Nanobody mutations against AF_1994

The target is the uncharacterized protein AF_1994 from Archaeoglobus fulgidus.

Target sequence: SVTVGHTTVYYTNVPDAKAEVLAGYLQEEFGFTSDTDILLSMSGNEYEVRIPSSYSSPSEVEESFKVYFALLASRVSEEVFFGSPVKLVLVTHQNDELFAVKNQYSFEKAGRVFVYFKGVDREQAFNLANYLESLVGENYDWDVIFEQSEGVYHVVPFVGINDASELTPEMENSYQSMATELEDVLGGDVVVHLVNFEGYEVAAFEG

Starting nanobody, numbered sequentially rather than by an antibody scheme: QGQLVESGGGLVQPGGSLRLSCADAGSTYSSYYMAWYRQAPGKERELVARITSGDSTNYADFVKGRFTISRDNAKSTLYLQMNSLKPEDTAMYYCARVKYSGSSFGYDYWGQGTRVTVSA

This is the structural model for those sequences.
Amino acid sequence: SVTVGHTTVYYTNVPDAKAEVLAGYLQEEFGFTSDTDILLSMSGNEYEVRIPSSYSSPSEVEESFKVYFALLASRVSEEVFFGSPVKLVLVTHQNDELFAVKNQYSFEKAGRVFVYFKGVDREQAFNLANYLESLVGENYDWDVIFEQSEGVYHVVPFVGINDASELTPEMENSYQSMATELEDVLGGDVVVHLVNFEGYEVAAFEG
Amino acid sequence: QGQLVESGGGLVQPGGSLRLSCADAGSTYSSYYMAWYRQAPGKERELVARITSGDSTNYADFVKGRFTISRDNAKSTLYLQMNSLKPEDTAMYYCARVKYSGSSFGYDYWGQGTRVTVSA
Repeated sequence: SVTVGHTTVYYTNVPDAKAEVLAGYLQEEFGFTSDTDILLSMSGNEYEVRIPSSYSSPSEVEESFKVYFALLASRVSEEVFFGSPVKLVLVTHQNDELFAVKNQYSFEKAGRVFVYFKGVDREQAFNLANYLESLVGENYDWDVIFEQSEGVYHVVPFVGINDASELTPEMENSYQSMATELEDVLGGDVVVHLVNFEGYEVAAFEG
Repeated sequence: QGQLVESGGGLVQPGGSLRLSCADAGSTYSSYYMAWYRQAPGKERELVARITSGDSTNYADFVKGRFTISRDNAKSTLYLQMNSLKPEDTAMYYCARVKYSGSSFGYDYWGQGTRVTVSA
């Protein structure tokens, strides 16, 4: 095993160095203050990371946490395992499976703007992250999905409203301006889709 | 820098009231919820109340109508009005910018906290 702070990784079929990086990453991500045991294994080309929680059953796991956990899988894949396939498994303290996800995106960042991307160039994801950071500053938390489909760039920022009825004129103006500007930044047609933290779309703006 | 600064804590008798404040600059991009959490000594932090950028609110079950989260956009300030206080409400209270709600994980950005003590 390997320990960083309160995070101990027990591992099989994985190099010591990768287990140590994972321990450090999860310690920083979660800030564990009580000793926490992570199980790490590899089968084929897929890393499996089992992360304990205080949940007792699958129904206790909030939809918004599932969205977070799915994005975290992509960050762990990129930041710890150099883009390798990763399965994150949320478990009870008795190691019973509650919820599992696999990474679906590559990952780029600028400050605390996190861009999860698929089907686009890493340079474009980097340009998007920098553009968004220039709007909000380096300490502004923002998760954004970035994809391309049928020649259109889809930029999907997460927002802190539950549904379309909470959308203000100021938000509408700001996101419409963003959609228009992003066509120059990305070099093509853009749609900006606002999603809430449960993953439901609440508005869309064409560039 | 978007630093969160809590105030308004103190010592109060059971049944009393306090209003907590948190200074935070809002954003037109609305990329997070605002929330109050609390932590009693030796216990885990727990959600007290959460408010969206459109003023929709959620409260922990233990609140039972005693607390109200609100915000004044003109003053860039988040509030927690705490009424009918009980000794079990004794804790450090934290303002937070919150994304994905999770009982065990997912804290984004925190203030330093303000102490509330409810004693007979």

All structures here are computed, and each effect on binding reflects a prediction model's judgement of the interface, not a measurement.

What happens when the binder changes Y to F at position 29, K to R at 99 and G to P at 106? The modelled interface probably deteriorates, so the starting design remains the baseline. In CDR1, F29 keeps tyrosine's place among target L135, V136, W142, S174, Y175 and M178, a largely hydrophobic pocket. In CDR3, R99 retains the salt bridge to target D143 but leaves D141. The binder shifts, and its S53 and S56 lose hydrogen bonding. Proline makes no lasting contact, but may constrain the loop awkwardly.

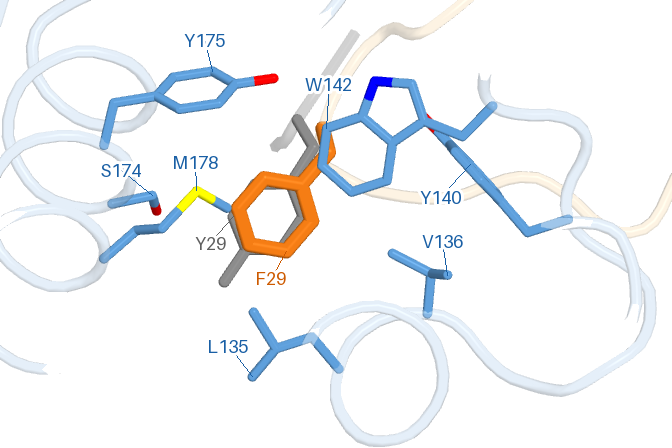
Y to F at position 29, with the old side chain gray, the new one orange, and target residues including W142 and Y175 blue. The close-ups each come from a single predicted structure, whose polar contacts are dashed; some don't hold up in repeat predictions, and the text doesn't count them.

What if Y to F at position 29 and K to R at 99 come with Y to T at 107? The modelled interface is essentially unchanged, and the baseline stays. Binder F29 and R99 reproduce the old contacts, suggesting that the pocket does not need tyrosine's hydroxyl. T107 only grazes target Y68, where tyrosine had no consistent partner.

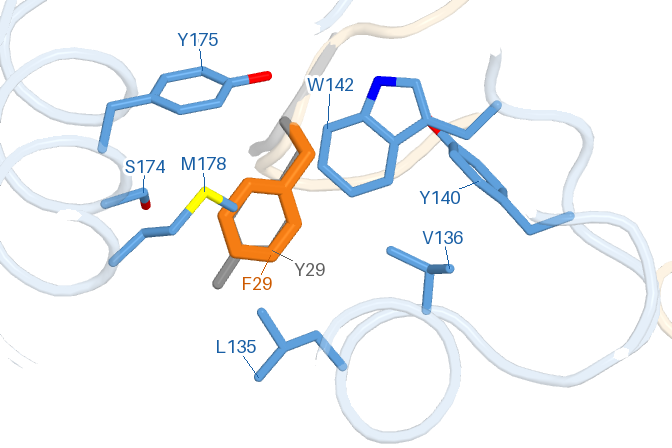
Y to F at position 29, beside target L135, V136 and W142.

How does Y to W at position 33 fare alongside Y to F at 29 and K to R at 99? The modelled interface deteriorates sharply, and the candidate is dropped. Binder Y33 lay against target G160 and F197 and hydrogen-bonded to N162; now the binder cannot be placed reliably. Since the other mutations were tolerated before, suspicion falls on tryptophan, which is bulkier and lacks the hydroxyl.

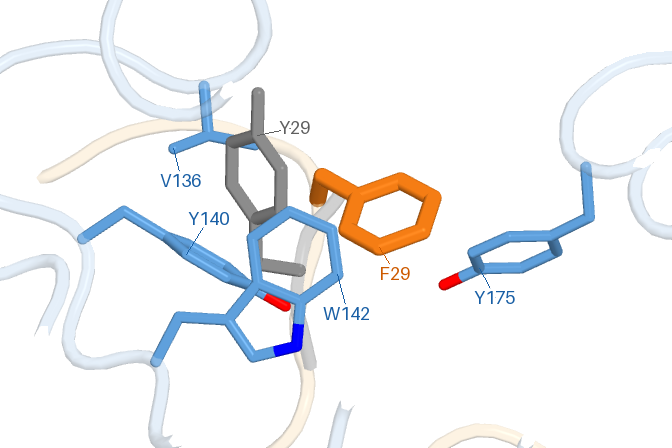
Y to F at position 29 near target Y140 and W142, with the old binder laid onto the new pose.

What comes of S to G at position 31, with Y to F at 29 and K to R at 99? The modelled interface holds about level, leaving the baseline in place. Glycine keeps the backbone hydrogen bond to target Y140 but gives up serine's other contacts with Y140, D141 and W142. The contacts do not explain why this costs so little.

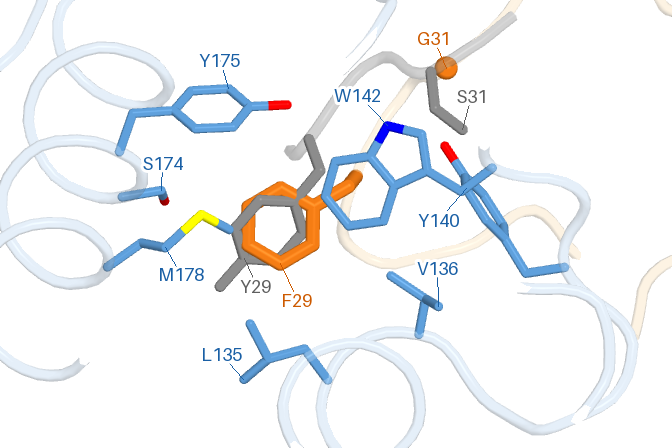
Y to F at position 29 and S to G at 31, near target Y140, W142 and Y175.

What about Y to W at position 29 with K to R at 99? The modelled interface improves slightly, and both mutations enter the baseline. Binder W29 touches the same pocket residues and R99 still pairs with target D143, although binder S30 loses its backbone hydrogen bond to target Y140. The larger ring may fill the pocket more fully in this setting, but neither mutation is tested alone.

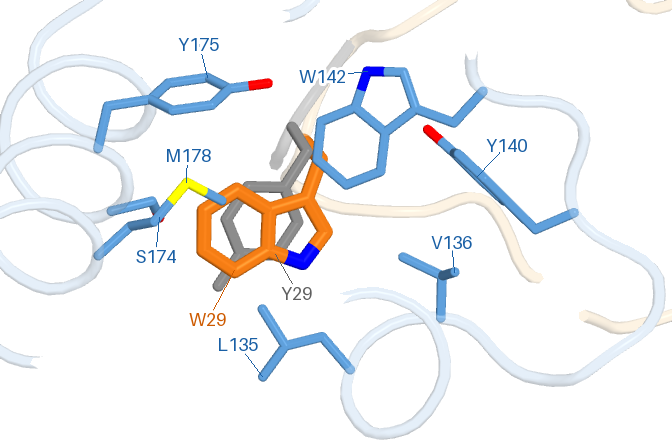
Y to W at position 29, among target L135, W142 and M178.

How does this baseline respond to W to F at position 29 and S to A at 30? A slight deterioration of the modelled interface follows, and neither is kept. Binder A30 preserves serine's contacts with target G160 and M171 and regains the backbone bond to Y140, while F29 has tryptophan's partners. Nothing in these contacts accounts for the decline.

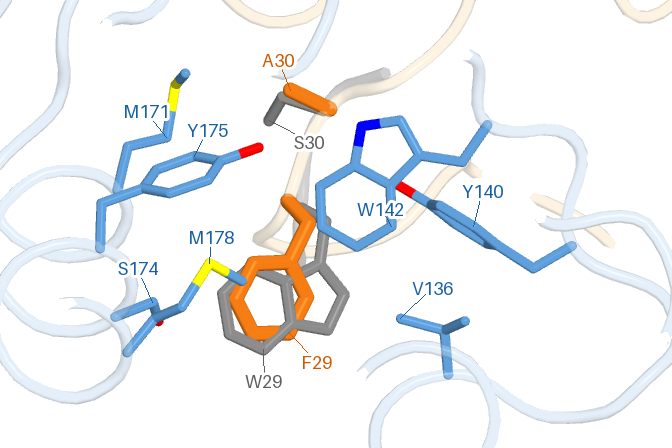
W to F at position 29 and S to A at 30, with target Y140, W142 and M171.

And S to F at position 27, paired with W to F at 29? The modelled interface deteriorates, so the baseline stands. F29 still occupies the pocket, but where binder S27 rested against target Y140, phenylalanine finds no stable partner. An unburied ring may be a cost that new contacts, from binder R97 to target N139 and binder Y109 to target R112, do not repay.

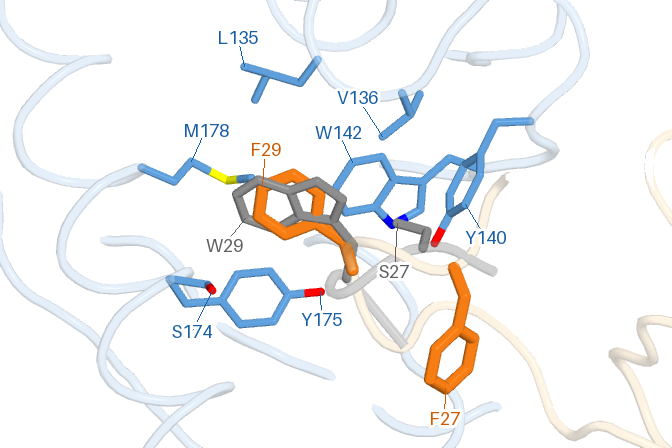
S to F at position 27 and W to F at 29, near target Y140 and W142.

What follows from S to P at position 101, S to R at 104 and Y to T at 107? The modelled interface improves a little, and this candidate becomes the baseline. Binder P101 keeps the backbone hydrogen bond to target S64 and adds packing against F197, perhaps also steadying the loop. R104 reaches target Y55 and forms a salt bridge with E60, where serine had no regular contact. T107 lies against target Y68, as tyrosine did in the preceding baseline, and binder S103 now meets target F65. This comparison cannot apportion the credit.

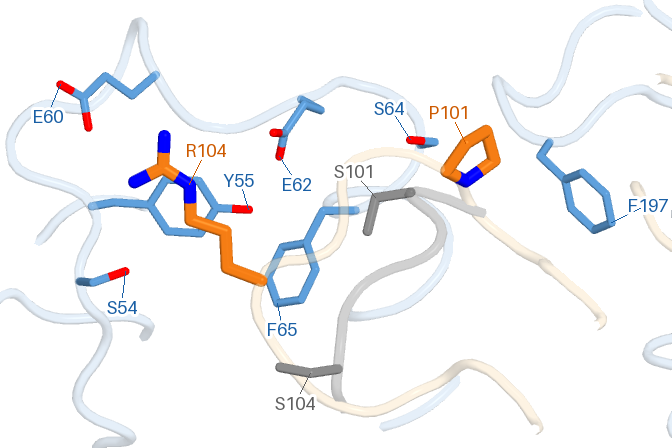
S to P at position 101 and S to R at 104, with target Y55, E60, S64 and F197.

What is the effect of S to D at position 27, W to F at 29 and P to S at 101? The modelled interface deteriorates slightly, and the mutations are set aside. Binder D27 adds a hydrogen bond to target Y140 and F29 keeps the pocket contacts, but S101 no longer touches target F197. Losing proline's packing may outweigh the polar gain.

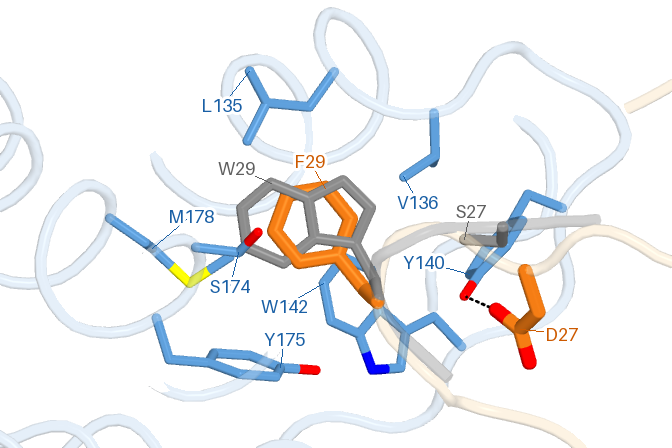
S to D at position 27 and W to F at 29, beside target Y140 and Y175.

Where do W to F at position 29, R to S at 104 and T to Y at 107 lead? The modelled interface deteriorates greatly, and the baseline is retained. The old residues engaged the target's hydrophobic pocket, its Y55 and E60, and its Y68, respectively. With no dependable placement of the new binder, contacts cannot show which mutation is responsible.

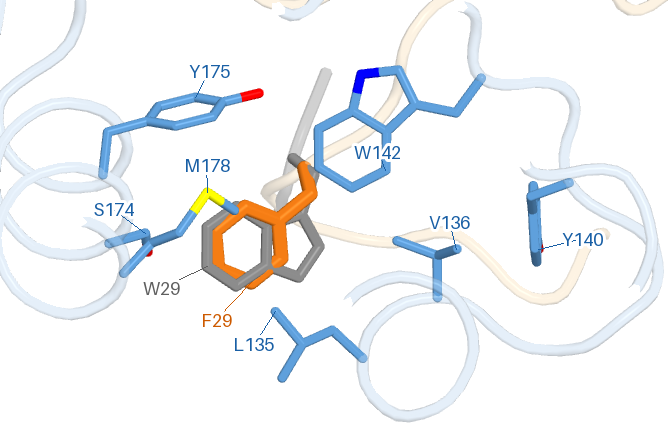
W to F at position 29, with target V136, W142 and M178.

What if W to F at position 29 and P to S at 101 accompany T to M at 107? The modelled interface deteriorates, and nothing is carried forward. F29 holds the pocket and M107 meets target Y68 as threonine did, but binder position 101 loses target F197 and binder S103 loses target F65. Removing proline again coincides with a decline, though the longer, flexible methionine may contribute.

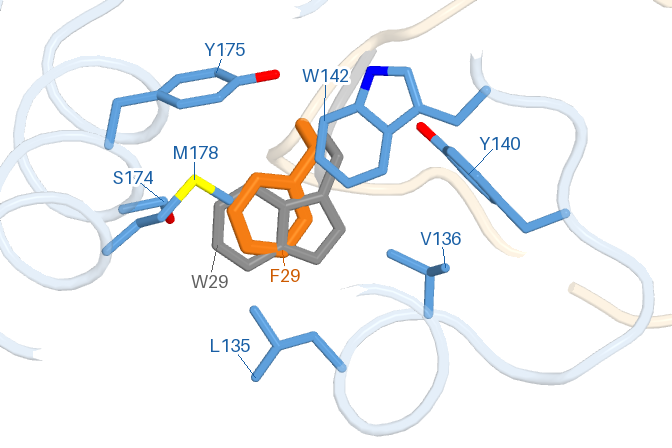
W to F at position 29, near target L135, S174 and Y175.

How do S to W at position 27 and G to R at 102 compare with the baseline? The modelled interface stays much the same, so neither is adopted. Binder W27 loses serine's contact with target Y140, and R102 trades glycine's backbone hydrogen bond to target Y55 for packing against F65. Binder S103 gains hydrogen bonding to target E62 while binder S31 loses some to target Y140 and D141, so gains and losses may cancel.

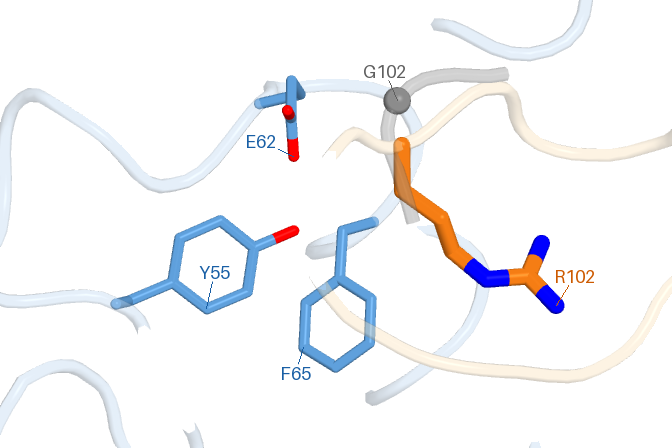
G to R at position 102, with target Y55, E62 and F65.

What does S to N at position 31 do together with W to F at 29 and P to S at 101? The modelled interface deteriorates severely, and the candidate is discarded. No trustworthy binding arrangement emerges. Binder S31 sat against target Y140 and W142, and asparagine may be too large there. That would fit the tolerance of glycine, and the milder declines when the other mutations appeared without asparagine.

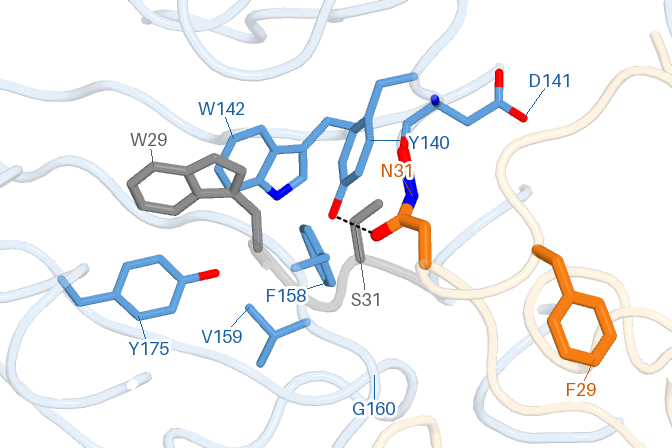
S to N at position 31 and W to F at 29, near target Y140, D141 and W142.

What results from W to F at position 29 with R to S at 104? The modelled interface improves, and both mutations join the baseline. F29 keeps the pocket contacts, while S104 gives up the salt bridge to target E60 and merely brushes S54 and Y55. Binder S53 gains a hydrogen bond to the backbone of target G160, and binder Y100 reaches target L71. The salt bridge appears dispensable, and the binder may settle better overall.

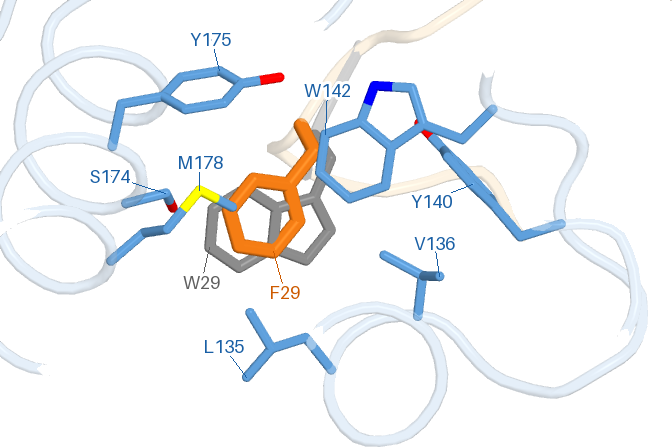
W to F at position 29, among target L135, W142, Y175 and M178.

This candidate is the best overall: QGQLVESGGGLVQPGGSLRLSCADAGSTFSSYYMAWYRQAPGKERELVARITSGDSTNYADFVKGRFTISRDNAKSTLYLQMNSLKPEDTAMYYCARVRYPGSSFGTDYWGQGTRVTVSA

It differs from the start by Y to F at position 29, K to R at 99, S to P at 101 and Y to T at 107. Its modelled interface is far better than the starting one and is predicted with moderate confidence.

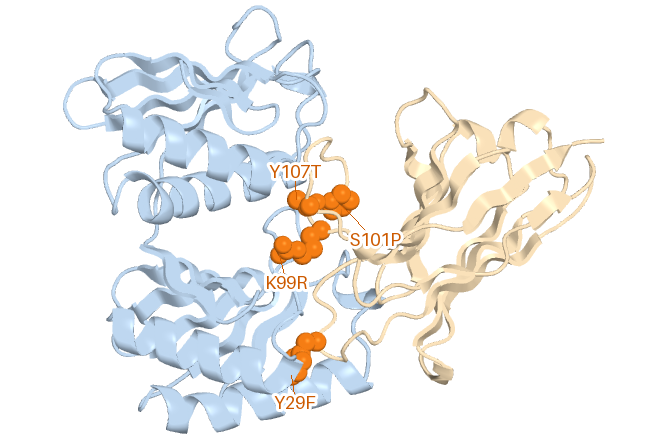
The final complex, with the target pale blue, the binder pale orange and the side chains that differ from the start as orange spheres.

The predictions favor an aromatic residue at binder position 29, in the pocket lined by target L135, V136, W142, Y175 and M178; phenylalanine suffices. In CDR3, they favor proline at 101 against target F197 together with threonine at 107 against target Y68. These appear to cooperate: the candidate differing from the best only by serine at 101 merely matches the start, and the one differing only by tyrosine at 107 fares far worse than its baseline.

The favored binder also keeps a positive charge at 99 for target D143, aromatic Y100 and F105 against hydrophobic target surfaces, and small hydroxyl-bearing residues at 52, 53 and 56 for target G160 and E166, although of these only 99 was varied. The predictions lean toward small residues at binder positions 27 and 31 and tyrosine at 33. Judging from combined mutations, they offer no reward for large rings at 27 or arginine at 104 over the final serines, and they argue against asparagine at 31, tryptophan at 33 and possibly proline at 106.